# Designing a Minibinder Against a Thioredoxin Domain-Containing Protein

The target is a thioredoxin domain-containing protein from Sphingobacteriales; the sequence shown may be one domain of it.

Target sequence: MQKTLLIIVLAALCLNFRATAQGQNIIKPLVIGDTIPNGIWKIPLQVINERLGKKTITLNDYHNKKLIILDFWATWCGTCIAKFPHIDSLNRAYQNQVQFILVNTSNRDSDKQKVRAFIGRYIANHQALSVPIIHQKKSFNSYFPCHVLPHYVWVGVDGRIKAITEWTEVNKQNIESLIADLPLNLPVKDW

Starting binder, a minibinder of 63 residues: FRFIVAEAFGDERNSPEVQQFARRMRRIFNIDPDDDDDDVLSRSDYRKFRRYEREFKRRLEQQ

Predicted complex (target, then binder):
Amino acid sequence: MQKTLLIIVLAALCLNFRATAQGQNIIKPLVIGDTIPNGIWKIPLQVINERLGKKTITLNDYHNKKLIILDFWATWCGTCIAKFPHIDSLNRAYQNQVQFILVNTSNRDSDKQKVRAFIGRYIANHQALSVPIIHQKKSFNSYFPCHVLPHYVWVGVDGRIKAITEWTEVNKQNIESLIADLPLNLPVKDW
Amino acid sequence: FRFIVAEAFGDERNSPEVQQFARRMRRIFNIDPDDDDDDVLSRSDYRKFRRYEREFKRRLEQQ
Repeated sequence: MQKTLLIIVLAALCLNFRATAQGQNIIKPLVIGDTIPNGIWKIPLQVINERLGKKTITLNDYHNKKLIILDFWATWCGTCIAKFPHIDSLNRAYQNQVQFILVNTSNRDSDKQKVRAFIGRYIANHQALSVPIIHQKKSFNSYFPCHVLPHYVWVGVDGRIKAITEWTEVNKQNIESLIADLPLNLPVKDW
Repeated sequence: FRFIVAEAFGDERNSPEVQQFARRMRRIFNIDPDDDDDDVLSRSDYRKFRRYEREFKRRLEQQ
């Protein structure tokens, strides 16, 4: 009797585990035109260089902006680093309507303290970088596929992905067009 | 990285020769060969990959 009950409980636990594993959704990559799901907006994200000293943010903290630009980078990506002054300048110029967020999900940058030290050295040498920096595991990229850096994902006021681009499209004209909700046919960065 | 190899080699990506090439590239770019999720490449490393890919394909054609 007792051993039979234990077997039934263990079988039920295995069924629950299997159902949970099958219930783990295949994460659907987001493409241009997709609405970012509410669950993704609410994910607690580790952050470095947040203006008020916060250790975590959510994307929903910036939902009031007309445009959010996710800038995927890594400490070992020289082209990414070379663009920081341009990105910081745009973020400051459009701060009322646009939020740039640097996103580091690289496995080679998994040590958050080394990334924090890198950013500290950058700011000391360049005197400013006002953009918050998300540090997350590469599983975050399951929502935002990225294969070659730098990589930019543009999120509009309606919560939809408006563009996925290289750095050459990140400029005043394209930002102002998206703020004005004008149609854009930006070159798509297909990887 | 797995995506980049698939784009370069298509249906041949699973051949033993391409898989050996891909393992060599993972070493060159410091990509963990045992990680299920590949890291990305910088623009400069991607240009190196394209150069190595052309050399590799040339050598296969000479067989």

Every structure and every binding effect described here is computed, not measured in a laboratory.

## The first helix and the acidic loop

Trial 1 makes one edit in the binder's helix 1, F3L. It ranks worse than the starting design, which remains the best design so far. In that design, binder F3 lies against H147 and W191, two residues in loops of the target. With L3 the prediction settles on no reliable placement, so its new contacts cannot be read. Leucine is greasy but has no aromatic ring, and the loss of that ring beside H147 and W191 is a likely reason.

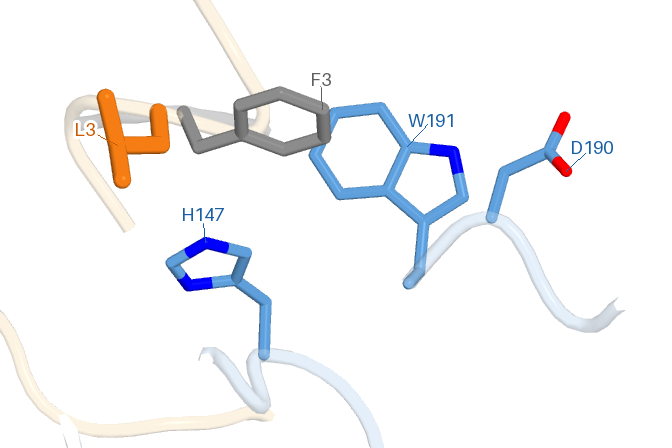
Close-up of F3L, with the old side chain in gray, the new one in orange and target residues H147, D190 and W191 in blue. In every panel, a dashed line is a polar contact in that particular model; the description keeps to bonds found in a majority of the models.

Trial 2 turns to the binder's loop with L41F, and this edit also ranks worse; the starting design stays in place. Binder L41 pairs backbone to backbone with the target's H147 and L149. Once again the model gives no dependable pose, so the fate of those hydrogen bonds is unknown. Phenylalanine is bulkier than leucine, and the extra size may be hard to fit here.

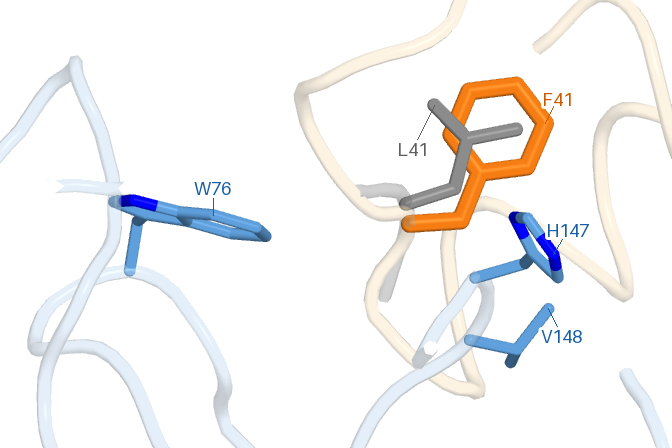
Close-up of L41F, with target residues W76, H147 and V148.

Trial 3 joins two edits, E7R in helix 1 and D39E in the loop. Together they are predicted to improve binding by a large margin, and both are carried forward. Binder E7 has only a slight contact with the target's W191, whereas R7 lies against W191 and forms a salt bridge with the target's D190. At position 39, the acid keeps its hydrogen bonds to S106 and to the backbone of N107 and R108, along with its salt bridge to R108. E39 also gains contact with the side chains of N107 and R108. One bond is lost nearby, from the backbone of binder D37 to the target's K138. Glutamate has the same charge as aspartate and a longer reach, which may help at position 39, but the trial cannot divide the gain between the two edits.

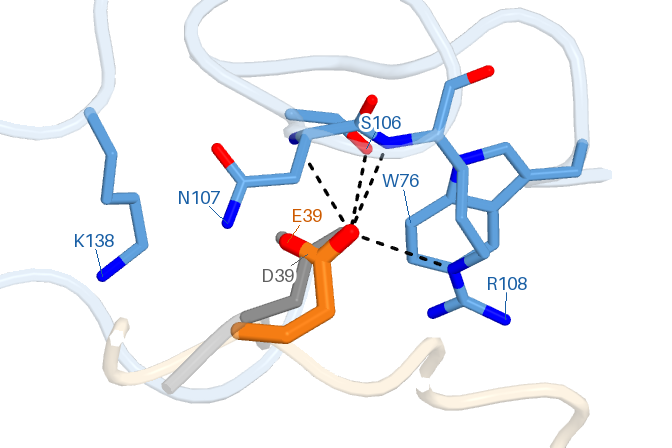
Close-up of D39E, with target residues W76, S106, N107, R108 and K138.

Trial 4 combines F3I in helix 1 with D38E in the loop. The pair ranks worse, so the design with R7 and E39 is kept. Binder I3 still touches the target's H147 but loses W191. At position 38, a backbone hydrogen bond to K138 gives way to a glancing contact. There is some compensation: binder I4 now reaches W191, and the backbone of binder D35 bonds to N107. Isoleucine, like leucine, lacks an aromatic ring, which may again count against it, though D38E could share the blame.

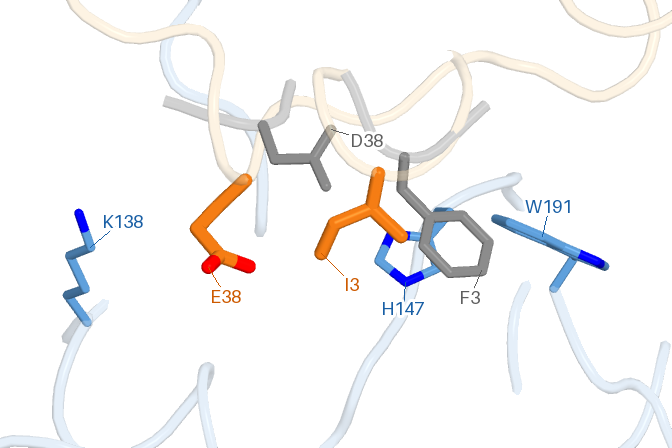
Close-up of F3I and D38E, with target residues K138, H147 and W191.

## The start of the third helix

Trial 5 makes a single edit in the binder's helix 3, D45E. It ranks better than the best design so far and is carried forward. Binder D45 has no lasting contact with the target. E45 rests against W76 and forms a salt bridge with R108, so a position that was idle now takes part in the interface. Both side chains are negative, so the likely advantage of glutamate is its extra length, which lets the charge reach R108.

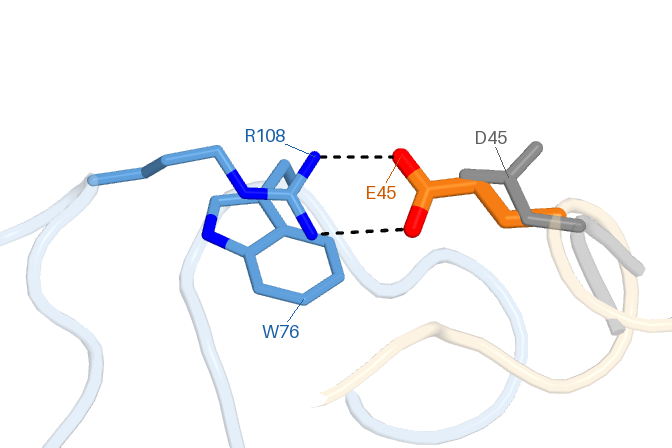
Close-up of D45E, with target residues W76 and R108.

Trial 6 tests S42F, in the loop just before helix 3. The edit is predicted to be strongly harmful, and S42 stays. Binder S42 sits against the target's W76 and C77. F42 keeps both neighbors and adds T79, so a list of contacts alone would suggest a gain. The contacts do not explain the result; a large aromatic ring crowding a place that suits a small side chain is one possibility.

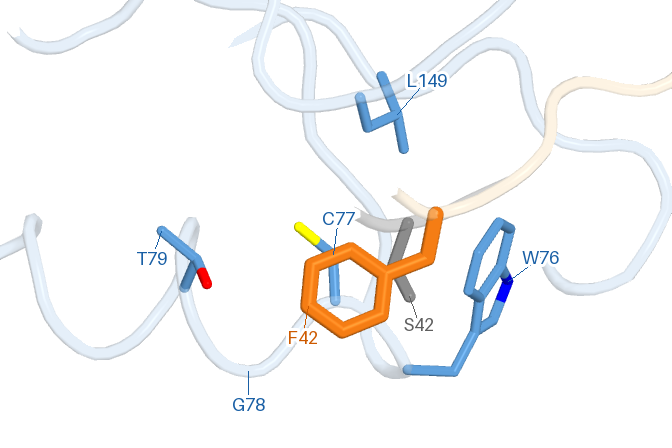
Close-up of S42F, with target residues W76, C77, G78, T79 and L149.

## The middle of the loop and its neighbors

Trial 7 pairs D36E with V40A, both in the binder's loop. The two edits together rank better, and both are carried forward. Position 36 has no lasting contact with the target before or after. Binder V40 touches W76, C146, H147 and L149, while A40 keeps only H147 and L149. The backbone hydrogen bond from position 40 to R108 survives. Fewer contacts thus accompany a better prediction. Alanine's smaller size may ease crowding, but D36E is not tested apart from it.

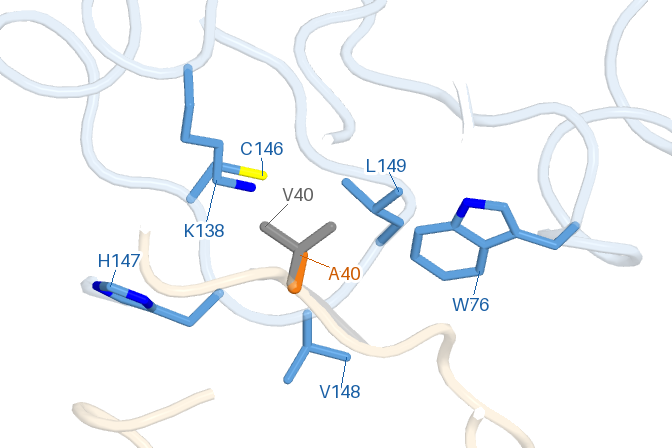
Close-up of V40A, with target residues W76, K138, C146, H147, V148 and L149.

Trial 8 returns to helix 1 with F3Y and adds R27A in helix 2. The pair ranks about the same, so the best design so far does not change. Binder Y3 lies against H147 and W191 just as F3 does, and position 27 has no steady contact with the target in either form. Tyrosine keeps the aromatic ring, which fits the even result.

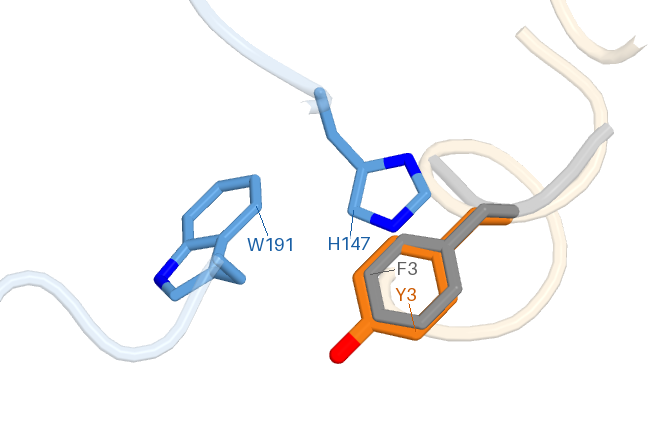
Close-up of F3Y, with target residues H147 and W191.

Trial 9 combines F29A in helix 2 with A40S in the loop. Together they are predicted to impair binding, and neither is kept. The backbone of binder residue 29 still bonds to the target's R108, as does that of residue 40. S40 stays against H147 and L149 and adds hydrogen bonds to K138 and to the backbone of C146. Meanwhile binder D37 loses its hydrogen bond to N107 and its contact with that residue. The new bonds at S40 make the poorer result hard to explain from contacts, and the trial does not show which edit is responsible.

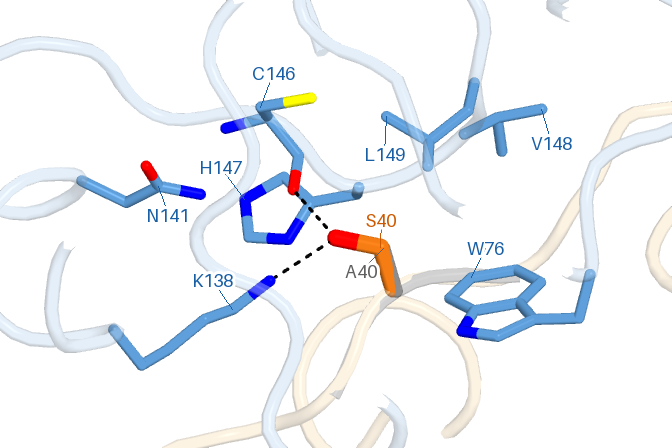
Close-up of A40S, with target residues W76, K138, N141, C146, H147, V148 and L149.

Trial 10 changes two loop positions at once, E39P and S42A. The result ranks far worse, and the best design so far stands. Before the edits, binder E39 forms salt bridges with the target's R108 and K138 and hydrogen bonds with S106 and the backbone of N107 and R108. P39 has none of these and instead touches T105, C146, H147 and L149. A42 keeps C77 but loses W76. Binder D37 picks up bonds to S106 and to the backbone of N107, while F3 loses W191 and both F29 and I31 lose their contacts with R108. Proline carries no charge to pair with R108 or K138, a likely part of the cost, although S42A may add to it.

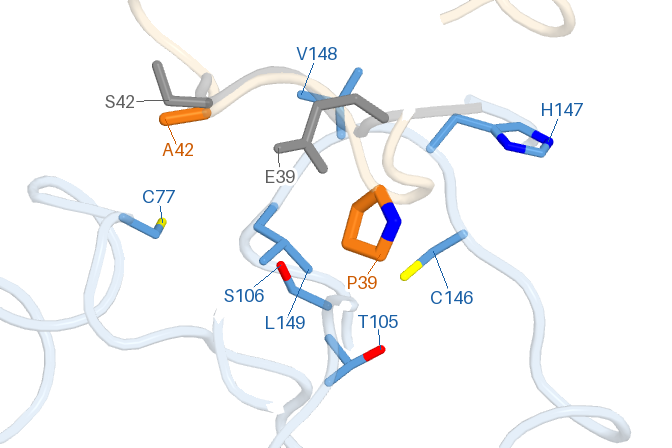
Close-up of E39P and S42A, with the old binder laid onto the new pose and target residues C77, T105, S106, C146, H147, V148 and L149.

## Both sides of the interface revisited

Trial 11 reverses a charge in helix 1 with R7E and adds R23Q in helix 2. The pair is predicted to be harmless, ranking about the same, and the best design so far is unchanged. In that design, binder R7 touches W191 but no longer holds the salt bridge to D190 seen when it was introduced. E7 touches W191 too, and position 23 makes no steady contact in either form. With no charged partner held at position 7, the sign of its charge may matter little.

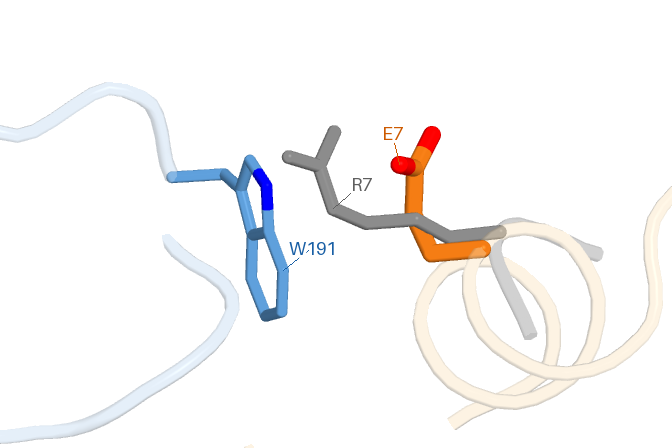
Close-up of R7E, with target residue W191.

Trial 12 isolates position 39 with E39D. This single edit ranks worse, and E39 stays. D39 keeps the hydrogen bonds to S106 and to the backbone of N107 and R108, as well as the salt bridge to R108. It gains contact with N107 but loses its broader contact with R108 and its salt bridge to K138. Binder D37 exchanges its hydrogen bond and contact with N107 for a backbone bond to the same residue. The charge is unchanged, so aspartate's shorter reach is the likely handicap.

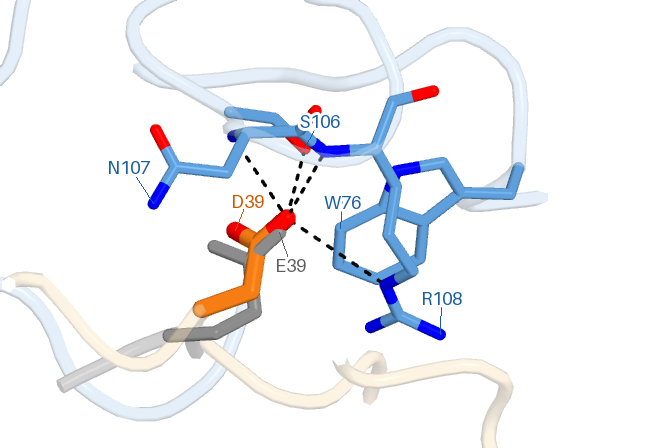
Close-up of E39D, with the old binder laid onto the new pose and target residues W76, S106, N107 and R108.

Trial 13 puts neutral polar residues at two positions, F3Q in helix 1 and E39S in the loop. Together they are predicted to destabilize the complex, and the best design so far is retained. Q3 still touches H147 but not W191, although binder I4 now reaches that tryptophan. S39 has only a faint contact with R108, and the bonds of E39 are gone. Losing an aromatic ring at one position and a negative charge at the other could each contribute; the trial does not separate them.

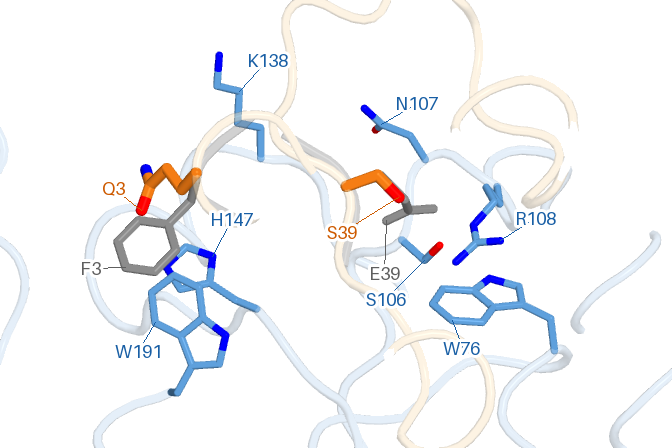
Close-up of E39S and F3Q, with target residues W76, S106, N107, R108, K138, H147 and W191.

Trial 14 edits the loop alone, with D37Y. It ranks about the same, so D37 is retained. Binder D37 has a hydrogen bond to N107 and touches both N107 and K138. Y37 bonds to N107 through its backbone and still rests against K138, while nearby E39 loses its salt bridge to K138. The contacts kept by Y37 may offset what is lost.

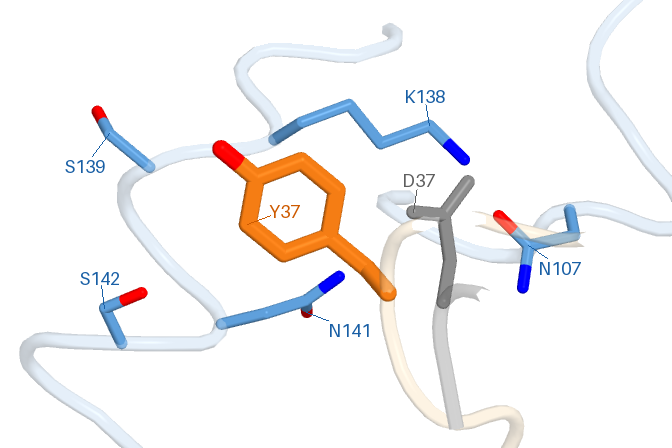
Close-up of D37Y, with target residues N107, K138, S139, N141 and S142.

Trial 15 tests F3Y by itself. The complex is predicted to be neither better nor worse, and F3 stays. Y3 keeps the contacts with H147 and W191. The added hydroxyl group brings no listed bond, so the shared aromatic ring probably accounts for the similar ranking.

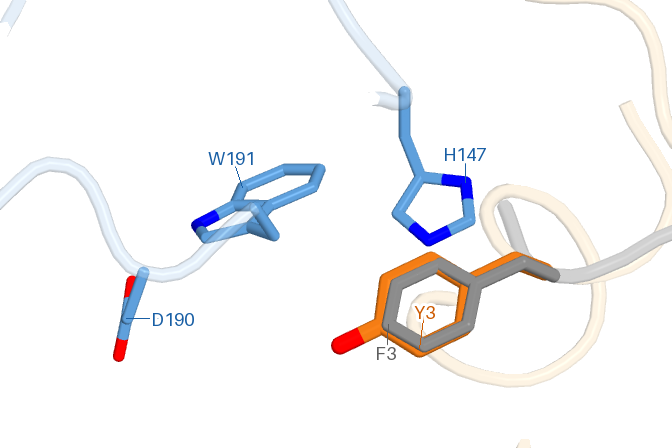
Close-up of F3Y, with target residues H147, D190 and W191.

Trial 16 pairs I4L in helix 1 with L41F in the loop. The combination ranks far worse, and neither edit is kept. Binder I4 rests against H147, but L4 only grazes V148. F41 preserves the backbone pairing with H147 and L149. R7 regains its salt bridge to D190, yet F29 and I31 lose their contacts with R108, and D37 loses its hydrogen bond to N107. The bulk of F41 may disturb the fit even with its backbone bonds intact, but I4L could also contribute.

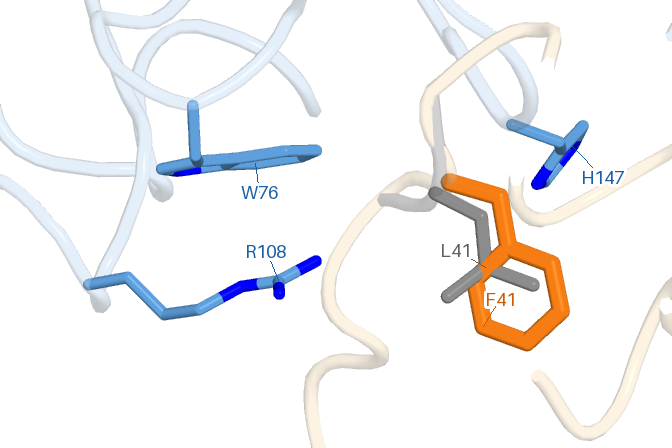
Close-up of L41F, with target residues W76, R108 and H147.

## The whole interface

The overall best is the design reached in trial 7, which carries E7R, D36E, D39E, V40A and D45E. It ranks far better than the starting design.

Final binder sequence: FRFIVARAFGDERNSPEVQQFARRMRRIFNIDPDDEDDEALSRSEYRKFRRYEREFKRRLEQQ

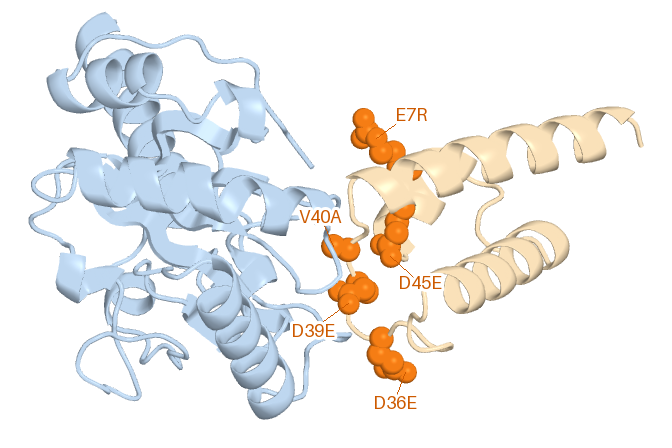
The whole final complex, with the target in pale blue, the binder in pale orange and the side chains that differ from the start as orange spheres.

## What this target wants from a binder

The predictions favor negative charge facing the target's R108, on side chains long enough to reach it. At binder position 39, glutamate outranks aspartate when tested alone, and proline and serine do worse in paired trials. At position 45, glutamate again outranks aspartate in a single edit.

Position 3 favors an aromatic side chain against H147 and W191. Phenylalanine and tyrosine rank alike, leucine ranks worse alone, and isoleucine and glutamine appear only in pairs that rank worse.

The loop near W76, C77, H147 and L149 seems to favor modest size. At position 41, leucine is preferred to phenylalanine. At position 42, serine is far better than phenylalanine; alanine there remains unresolved because it came with E39P. At position 40, alanine is the best choice seen, but its gain came with D36E, and serine's poorer showing came with F29A.

Other positions look more forgiving. Position 37 accepts aspartate or tyrosine, and position 7 appears to accept either charge, although its reversal was tested together with R23Q.

The main things to avoid are removing the acid at position 39, losing the aromatic ring at position 3, and forcing bulky rings into positions 41 and 42. Extra contacts are not a sufficient guide: S42F gains a neighbor and ranks far worse, while the pair containing V40A loses some and ranks better.